Editing an antibody against a Paenibacillaceae protein

The target was a nitrile hydratase alpha/thiocyanate hydrolase gamma domain-containing protein from Paenibacillaceae, possibly just one domain of it.

Target sequence: MSEAILRNQVIQKAWEDPGFKQRLLTDPKAALQEALGIELPDNITLRTVEEASNEFYLVIPPSPASGVMKTDLTTLSTW

Starting antibody Fv, with heavy (HC) and light (LC) chains each numbered sequentially: VH: EVQLVESGGGLVQPGGSLRLSCAASGFTLSDYWIHWVRQAPGKGLEWVASILQSSGITSYADSVKGRFTISADTSKNTAYLQMNSLRAEDTAVYYCAREKDTALDYWGQGTLVTVSS VL: DIQMTQSPSSLSASVGDRVTITCRASQSVEDNVAWYQQKPGKAPKLLIYSADKLESGVPSRFSGSRSGTDFTLTISSLQPEDFATYYCQQQWLLRVTFGQGTKVEIK

Predicted starting complex, target first:
Amino acid sequence: MSEAILRNQVIQKAWEDPGFKQRLLTDPKAALQEALGIELPDNITLRTVEEASNEFYLVIPPSPASGVMKTDLTTLSTW
Amino acid sequence: EVQLVESGGGLVQPGGSLRLSCAASGFTLSDYWIHWVRQAPGKGLEWVASILQSSGITSYADSVKGRFTISADTSKNTAYLQMNSLRAEDTAVYYCAREKDTALDYWGQGTLVTVSS
Amino acid sequence: DIQMTQSPSSLSASVGDRVTITCRASQSVEDNVAWYQQKPGKAPKLLIYSADKLESGVPSRFSGSRSGTDFTLTISSLQPEDFATYYCQQQWLLRVTFGQGTKVEIK
Repeated sequence: MSEAILRNQVIQKAWEDPGFKQRLLTDPKAALQEALGIELPDNITLRTVEEASNEFYLVIPPSPASGVMKTDLTTLSTW
Repeated sequence: EVQLVESGGGLVQPGGSLRLSCAASGFTLSDYWIHWVRQAPGKGLEWVASILQSSGITSYADSVKGRFTISADTSKNTAYLQMNSLRAEDTAVYYCAREKDTALDYWGQGTLVTVSS
Repeated sequence: DIQMTQSPSSLSASVGDRVTITCRASQSVEDNVAWYQQKPGKAPKLLIYSADKLESGVPSRFSGSRSGTDFTLTISSLQPEDFATYYCQQQWLLRVTFGQGTKVEIK
């Protein structure tokens, strides 16, 4: 499963399950572990936001010299 | 050219431990989801655990959570399944498999784990 | 977890028959369904991925389809090498579930 596919499935679950959405916005790593058994490494921080209408986020990824490349200027970093 | 080879299966008593290995060749293991899937004698397929080493993400079936640990060693192009607190119901052939688009496109030959007194 | 209810559990068929095996997912998994063939003593072999895409090297007599949460594997003209057990599989939110299997035997 690509990380993009998993990310989209998690978003869809959040749309369908208000309890999961609330936990995902409060403590996303715990939400994923408790609801789905998905474990992220301790050195990774996952942050979540809920977009309101007319609200936009500009996500600035690490420089390409860090070995991480992002081309999407308006979305959260790929998980 | 893509190949997965499991090893480390054997006979073990209930409560015992065993570590399985999945040696990969023909691809960089850390770039793919690797899954462990088991099959009890005469039974169907049961997913056990998954890892994407490049991101460090793992996932476990409820039946093994807390007892099994999936890991990988990039330098050896090998994934592992550490199995602790083994029970009779863990008796199975254990396969490792590579994922493509939510499907498992390459499987090893399997290694038999027998948990018996 | 999402259940995959596979039917039939077994069937008997003759060479040349059209064979249909179905799986129903208990929730939507979109197109994230695969089909496998397994012969005794061997690992499963991928036939169909993404519900309807044929894996490289798999004969064109195999096909897959989706209608909502109902998934179908079809063998258009059964060959002697097709007598095996078939499994469907879904993956959603990294959790993987297989159907119970369908054994296809010689009539």

Every structure and every effect on binding described here was predicted by computer, and none was measured.

The first mutant was LC Leu93Asp, in CDR-L3. The leucine lay against target Gln9, Val10, Lys13 and Leu36, and its backbone hydrogen-bonded to Gln9. The edit was expected to hurt binding badly. The mutant could not be placed on the target with confidence, probably because a short, charged side chain was a poor substitute among these largely nonpolar contacts. The starting design remained the parent.

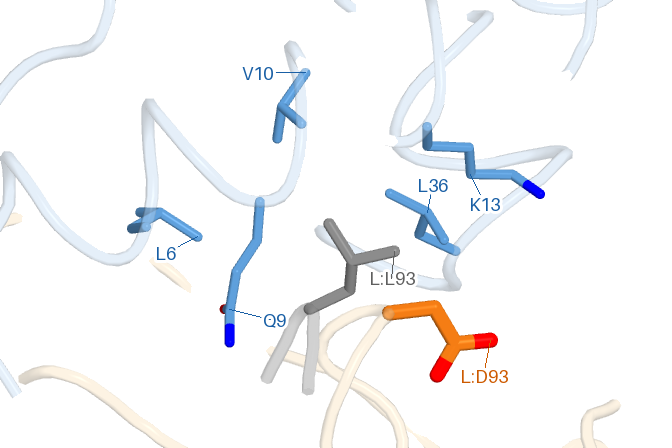
LC Leu93Asp near target Gln9, Val10, Lys13 and Leu36, with the old side chain gray, the new one orange and target residues blue. Only one of the repeated predictions is pictured each time, with dashes for its possible hydrogen bonds; the text counts only contacts that most of the models share.

HC Ser54Asp changed a CDR-H2 residue with no stable hold on the target. Predicted binding stayed about level, and the edit was set aside. The aspartate found no partner either, which may explain the indifference, although HC Lys65 gained a hydrogen bond to the backbone of target Gln33.

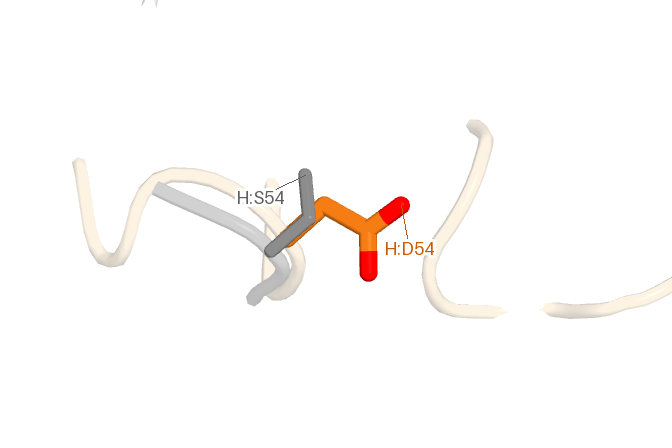
HC Ser54Asp, with no target residue close enough to draw.

LC Arg95Phe replaced a CDR-L3 arginine that rested on target Leu36 and hydrogen-bonded to its backbone. This was expected to hurt, and it was dropped. No reliable binding arrangement emerged. Phenylalanine can pack against leucine, but its ring cannot donate a hydrogen bond, and that loss was a plausible cause.

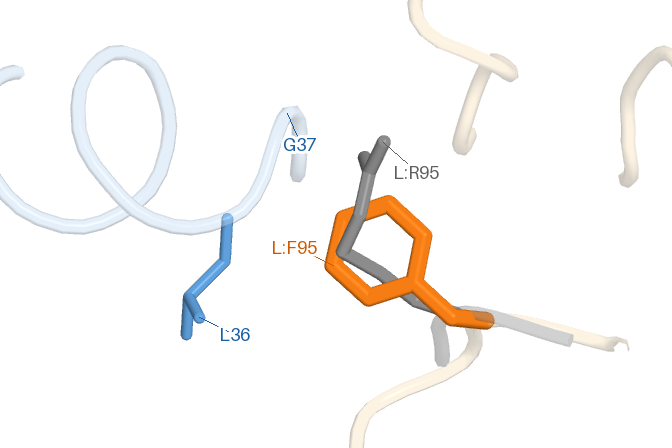
LC Arg95Phe beside target Leu36 and Gly37.

In HC Ser59Tyr, the original CDR-H2 serine only grazed target Leu36, Gly37 and Ile38. The tyrosine was also expected to hurt, so the parent stood. The mutant's position on the target was uncertain, but a broad, rigid ring may have been hard to fit against this stretch of backbone.

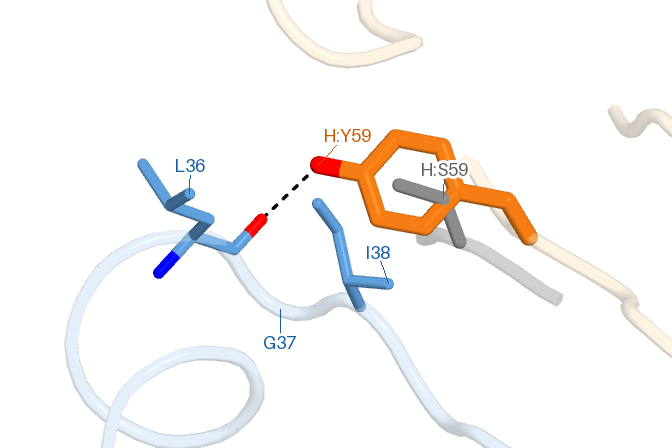
HC Ser59Tyr beside target Leu36, Gly37 and Ile38.

HC Ser59Lys put a long, flexible side chain at the same lightly touching position. It was expected to make little difference and was not kept. The lysine hydrogen-bonded to the backbone of target Leu36, and HC Ile57 picked up target Leu40. Meanwhile, HC Trp33 shifted from target Met1 to Ser2 and Leu6, and both it and HC Glu99 lost their hydrogen bonds to Met1. The gains and losses may have cancelled.

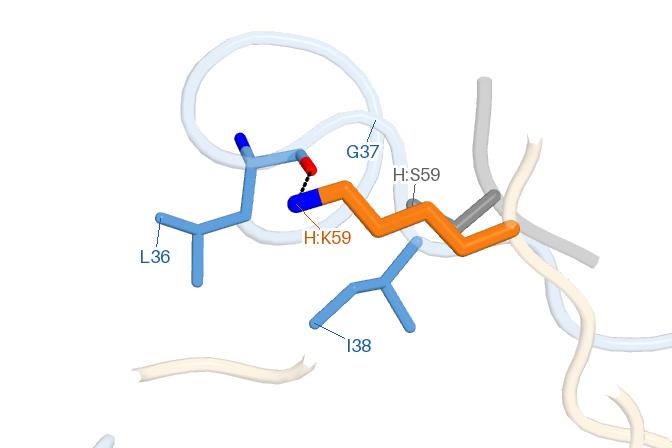
HC Ser59Lys beside target Leu36, Gly37 and Ile38.

HC Trp33Phe altered the CDR-H1 tryptophan that lay on target Met1 and hydrogen-bonded to its backbone. The edit was expected to help, and this mutant became the parent. The phenylalanine sat against target Ser2, HC Thr102 moved from target Met1 to Ile5, and HC Glu99 let go of Met1. A smaller aromatic ring may have suited the start of the target's helix better, while the bonds to the very tip of the chain seemed dispensable.

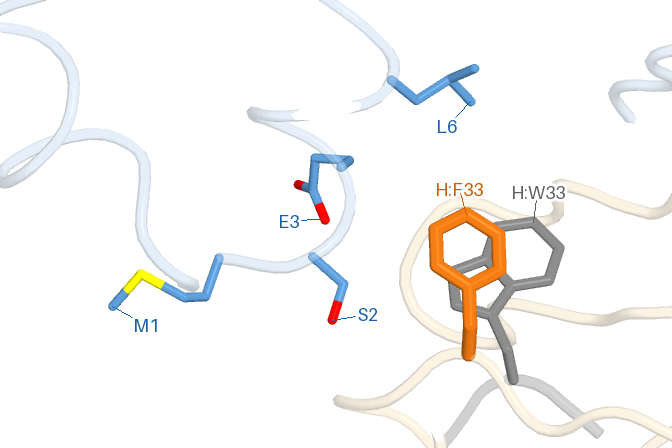
HC Trp33Phe near target Met1, Ser2, Glu3 and Leu6.

HC Gly56Asp added a side chain where CDR-H2 skimmed the target loop at Glu39, Leu40 and Pro41. A large loss of binding was expected, and the glycine stayed. The aspartate pressed on target Pro41, while LC Glu30 lost a hydrogen bond to target Gln12 and LC Trp92 lost its contact with the same residue. Proline offers a carboxylate nothing in return for the water it sheds, which may have unsettled the wider fit.

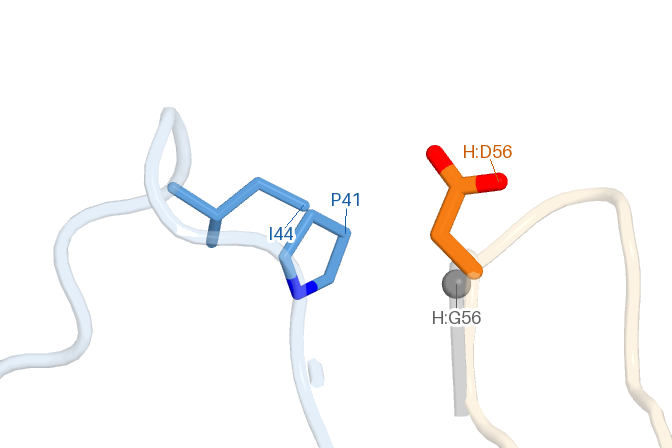
HC Gly56Asp near target Pro41 and Ile44.

HC Gly56Asn tried aspartate's uncharged counterpart beside the same loop. It too was expected to hurt severely and was discarded. The asparagine met target Pro41, and HC Asp101 reached target Ile5, but the bond from LC Glu30 to target Gln12 again disappeared. Charge alone therefore seemed not to be the problem. A small polar group against a nonpolar surface was a likelier one.

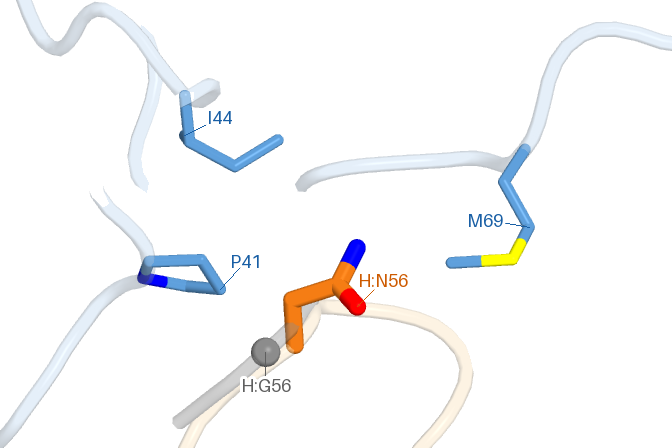
HC Gly56Asn near target Pro41, Ile44 and Met69.

HC Phe33Leu exchanged the ring resting on target Ser2 for a branched aliphatic side chain. The change was expected to hurt a great deal, so phenylalanine was retained. Leucine still touched Ser2, and the contacts did not explain the drop. Since both tryptophan and phenylalanine fared better, a flat aromatic face may have mattered, either against the target or in supporting the antibody's own loops.

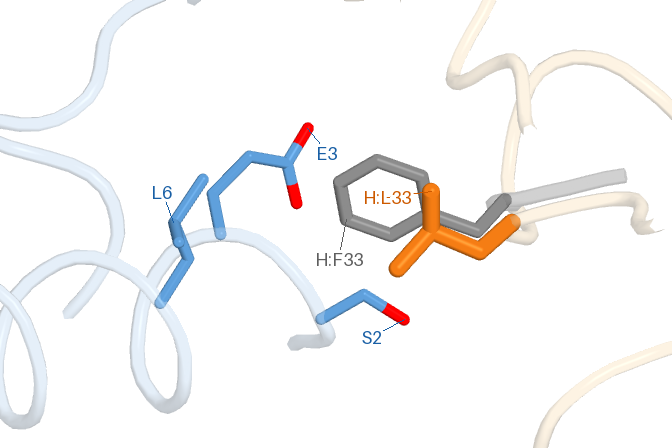
HC Phe33Leu near target Ser2, Glu3 and Leu6.

LC Gln91Asn shortened by one carbon a CDR-L3 residue that, in this parent, just brushed target Gln9. This edit was expected to help and joined HC Trp33Phe in the new parent. The asparagine made no more contact than the glutamine had. Elsewhere, HC Ser59 gained a hydrogen bond to the backbone of target Gly37, and HC Thr102 left target Ile5. The benefit was probably indirect, perhaps a small change in how the antibody sat on the target.

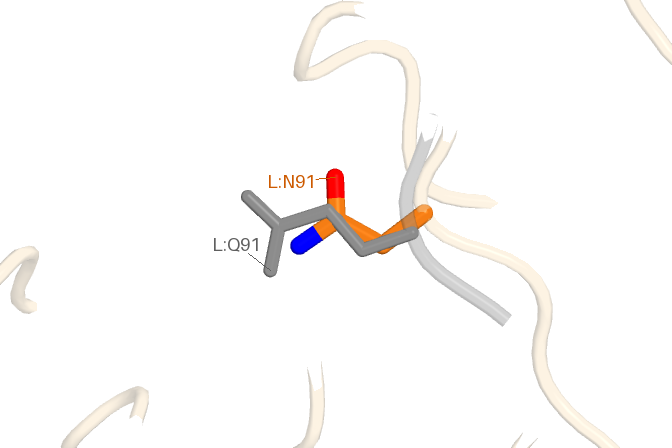
LC Gln91Asn, with no target residue near enough to show.

HC Thr58His changed a CDR-H2 residue whose backbone hydrogen-bonded to that of target Glu39. The expected effect was neutral, leaving the parent as it was. Histidine preserved that bond and added packing and another hydrogen bond to Glu39. HC Ile57 also reached target Leu6 and Leu40, and LC Leu94 reached target Ile38. Why these additions brought no gain was unclear, though the backbone pairing available to either residue may have been what counted.

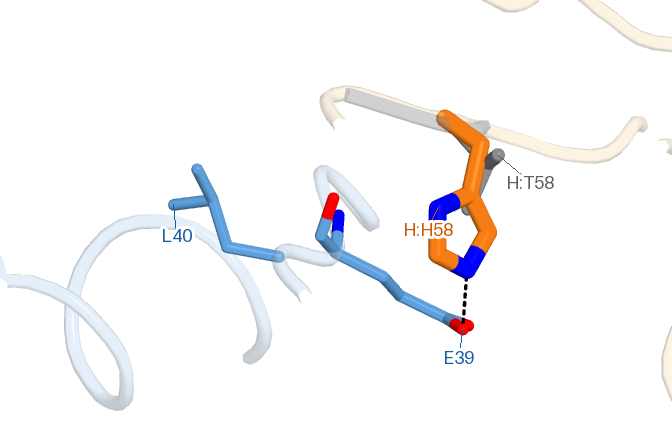
HC Thr58His beside target Glu39 and Leu40.

LC Glu30Gly removed a CDR-L1 side chain that by then had only a glancing contact with target Gln12. It was expected neither to help nor to hurt, and was not adopted. Glycine made no lasting contact, suggesting that the glutamate contributed little in this parent.

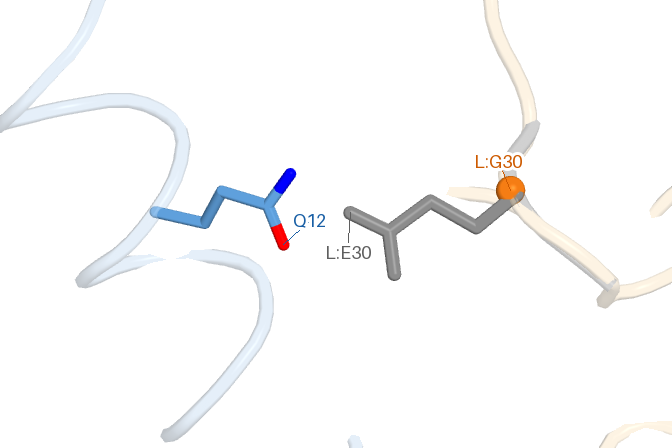
LC Glu30Gly near target Gln12.

LC Leu93His returned to the leucine nestled among target Gln9, Val10, Lys13 and Leu36. Histidine was expected to hurt substantially, and leucine stayed. The backbone bond to Gln9 and most of the packing survived, and HC Ile57 gained target Leu6, but the contact with Val10 was gone. Together with the aspartate result, this suggested a site that needed a nonpolar side chain shaped to reach Val10.

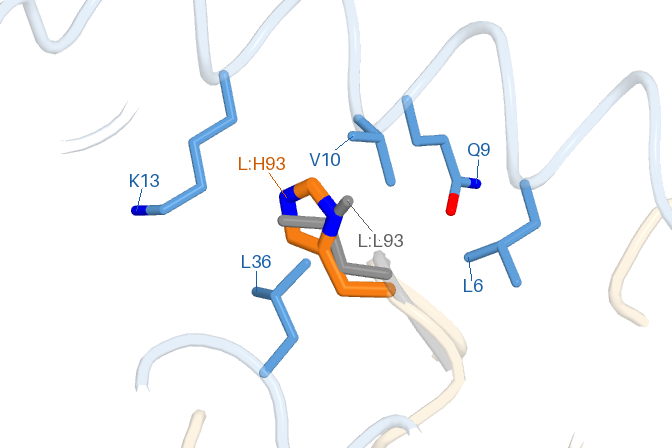
LC Leu93His among target Leu6, Gln9, Val10, Lys13 and Leu36.

HC Ser54Asp came up again on the current parent, where the serine still had no regular target partner. Once more, predicted binding hardly moved and the edit was left out. The aspartate came just within reach of target Lys70 and Thr71, apparently too loosely for the opposite charges to pay off.

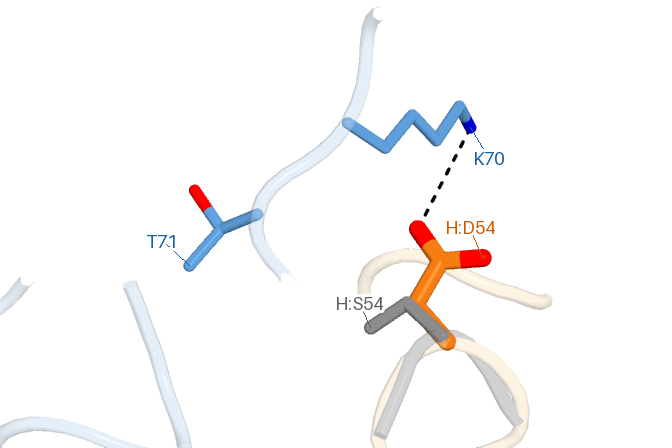
HC Ser54Asp near target Lys70 and Thr71.

HC Lys100Leu swapped charge for a nonpolar side chain at a CDR-H3 position that did not consistently touch the target. No real change in binding was expected, and the parent was kept. Leucine stayed clear of the target too, which probably explained the tolerance. New contacts from HC Leu52 to target Ser2 and from HC Ile57 to target Trp79 brought no evident benefit.

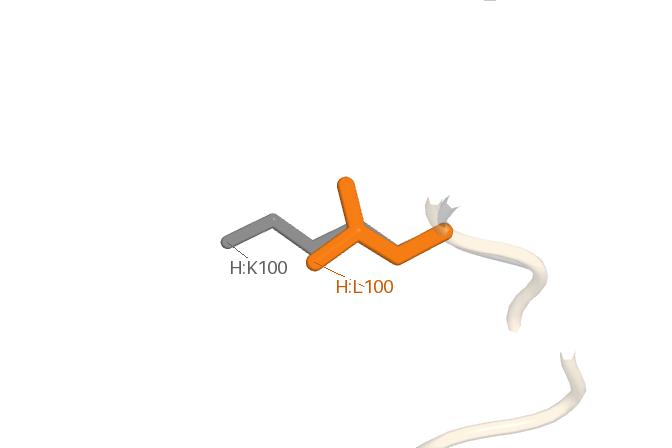
HC Lys100Leu, with no target residue within drawing range.

HC Gly56Phe placed a large ring where glycine lightly touched target Glu39, Leu40, Pro41 and Ile44. Binding was expected to remain much the same, and the edit was not carried forward. The ring packed against Pro41 and Ile44, while the backbone of HC Asp31 hydrogen-bonded to target Ser2 and HC Leu52 also met Ser2. Although the parent had changed since the aspartate and asparagine mutants, this suggested that their trouble lay in polarity more than bulk.

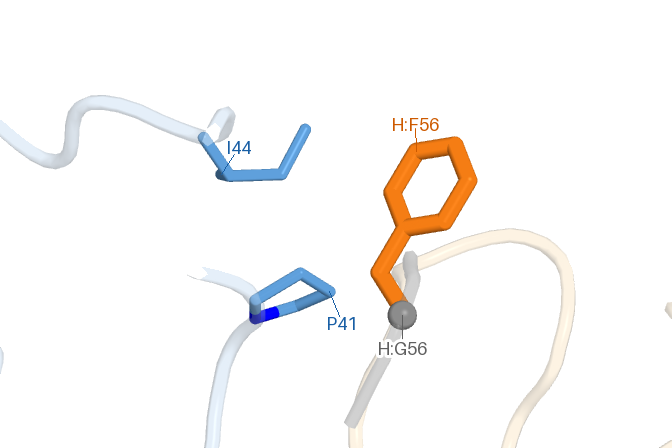
HC Gly56Phe beside target Pro41 and Ile44.

The best design overall was HC Trp33Phe + LC Gln91Asn. It was expected to bind far better than the starting antibody, although its modelled interface carried only moderate confidence.

Final sequence: VH: EVQLVESGGGLVQPGGSLRLSCAASGFTLSDYFIHWVRQAPGKGLEWVASILQSSGITSYADSVKGRFTISADTSKNTAYLQMNSLRAEDTAVYYCAREKDTALDYWGQGTLVTVSS VL: DIQMTQSPSSLSASVGDRVTITCRASQSVEDNVAWYQQKPGKAPKLLIYSADKLESGVPSRFSGSRSGTDFTLTISSLQPEDFATYYCQQNWLLRVTFGQGTKVEIK

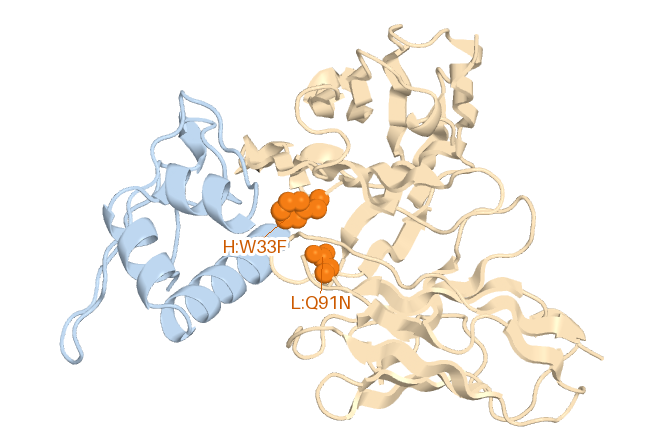
The final complex, with the target pale blue, the antibody pale orange and the side chains that differ from the start as orange spheres.

Against this target, the predictions favored a grip on two neighboring features. The first was the N-terminal helix together with nearby Leu36. Here nonpolar LC Leu93 covered target Gln9, Val10, Lys13 and Leu36, flanked by LC Trp92 on target Gln9 and Gln12 and LC Leu94 on target Leu6. At the helix's start, HC Leu52 met target Glu3, and target Ser2 was best served by a compact aromatic, HC Phe33. The second feature was the loop after Leu36, whose backbone took hydrogen bonds from HC Ser59 at target Gly37 and HC Thr58 at target Glu39, with HC Tyr60 packed against Glu39.

The predictions also favored the shorter asparagine at LC 91 and keeping arginine at LC 95 over phenylalanine. They argued against charged or polar replacements for LC Leu93, small polar side chains at HC 56 beside target Pro41, leucine at HC 33 and tyrosine at HC 59. The edits at HC 54, HC 100 and LC 30 were tolerated, and extra contacts alone did not reliably improve predicted binding.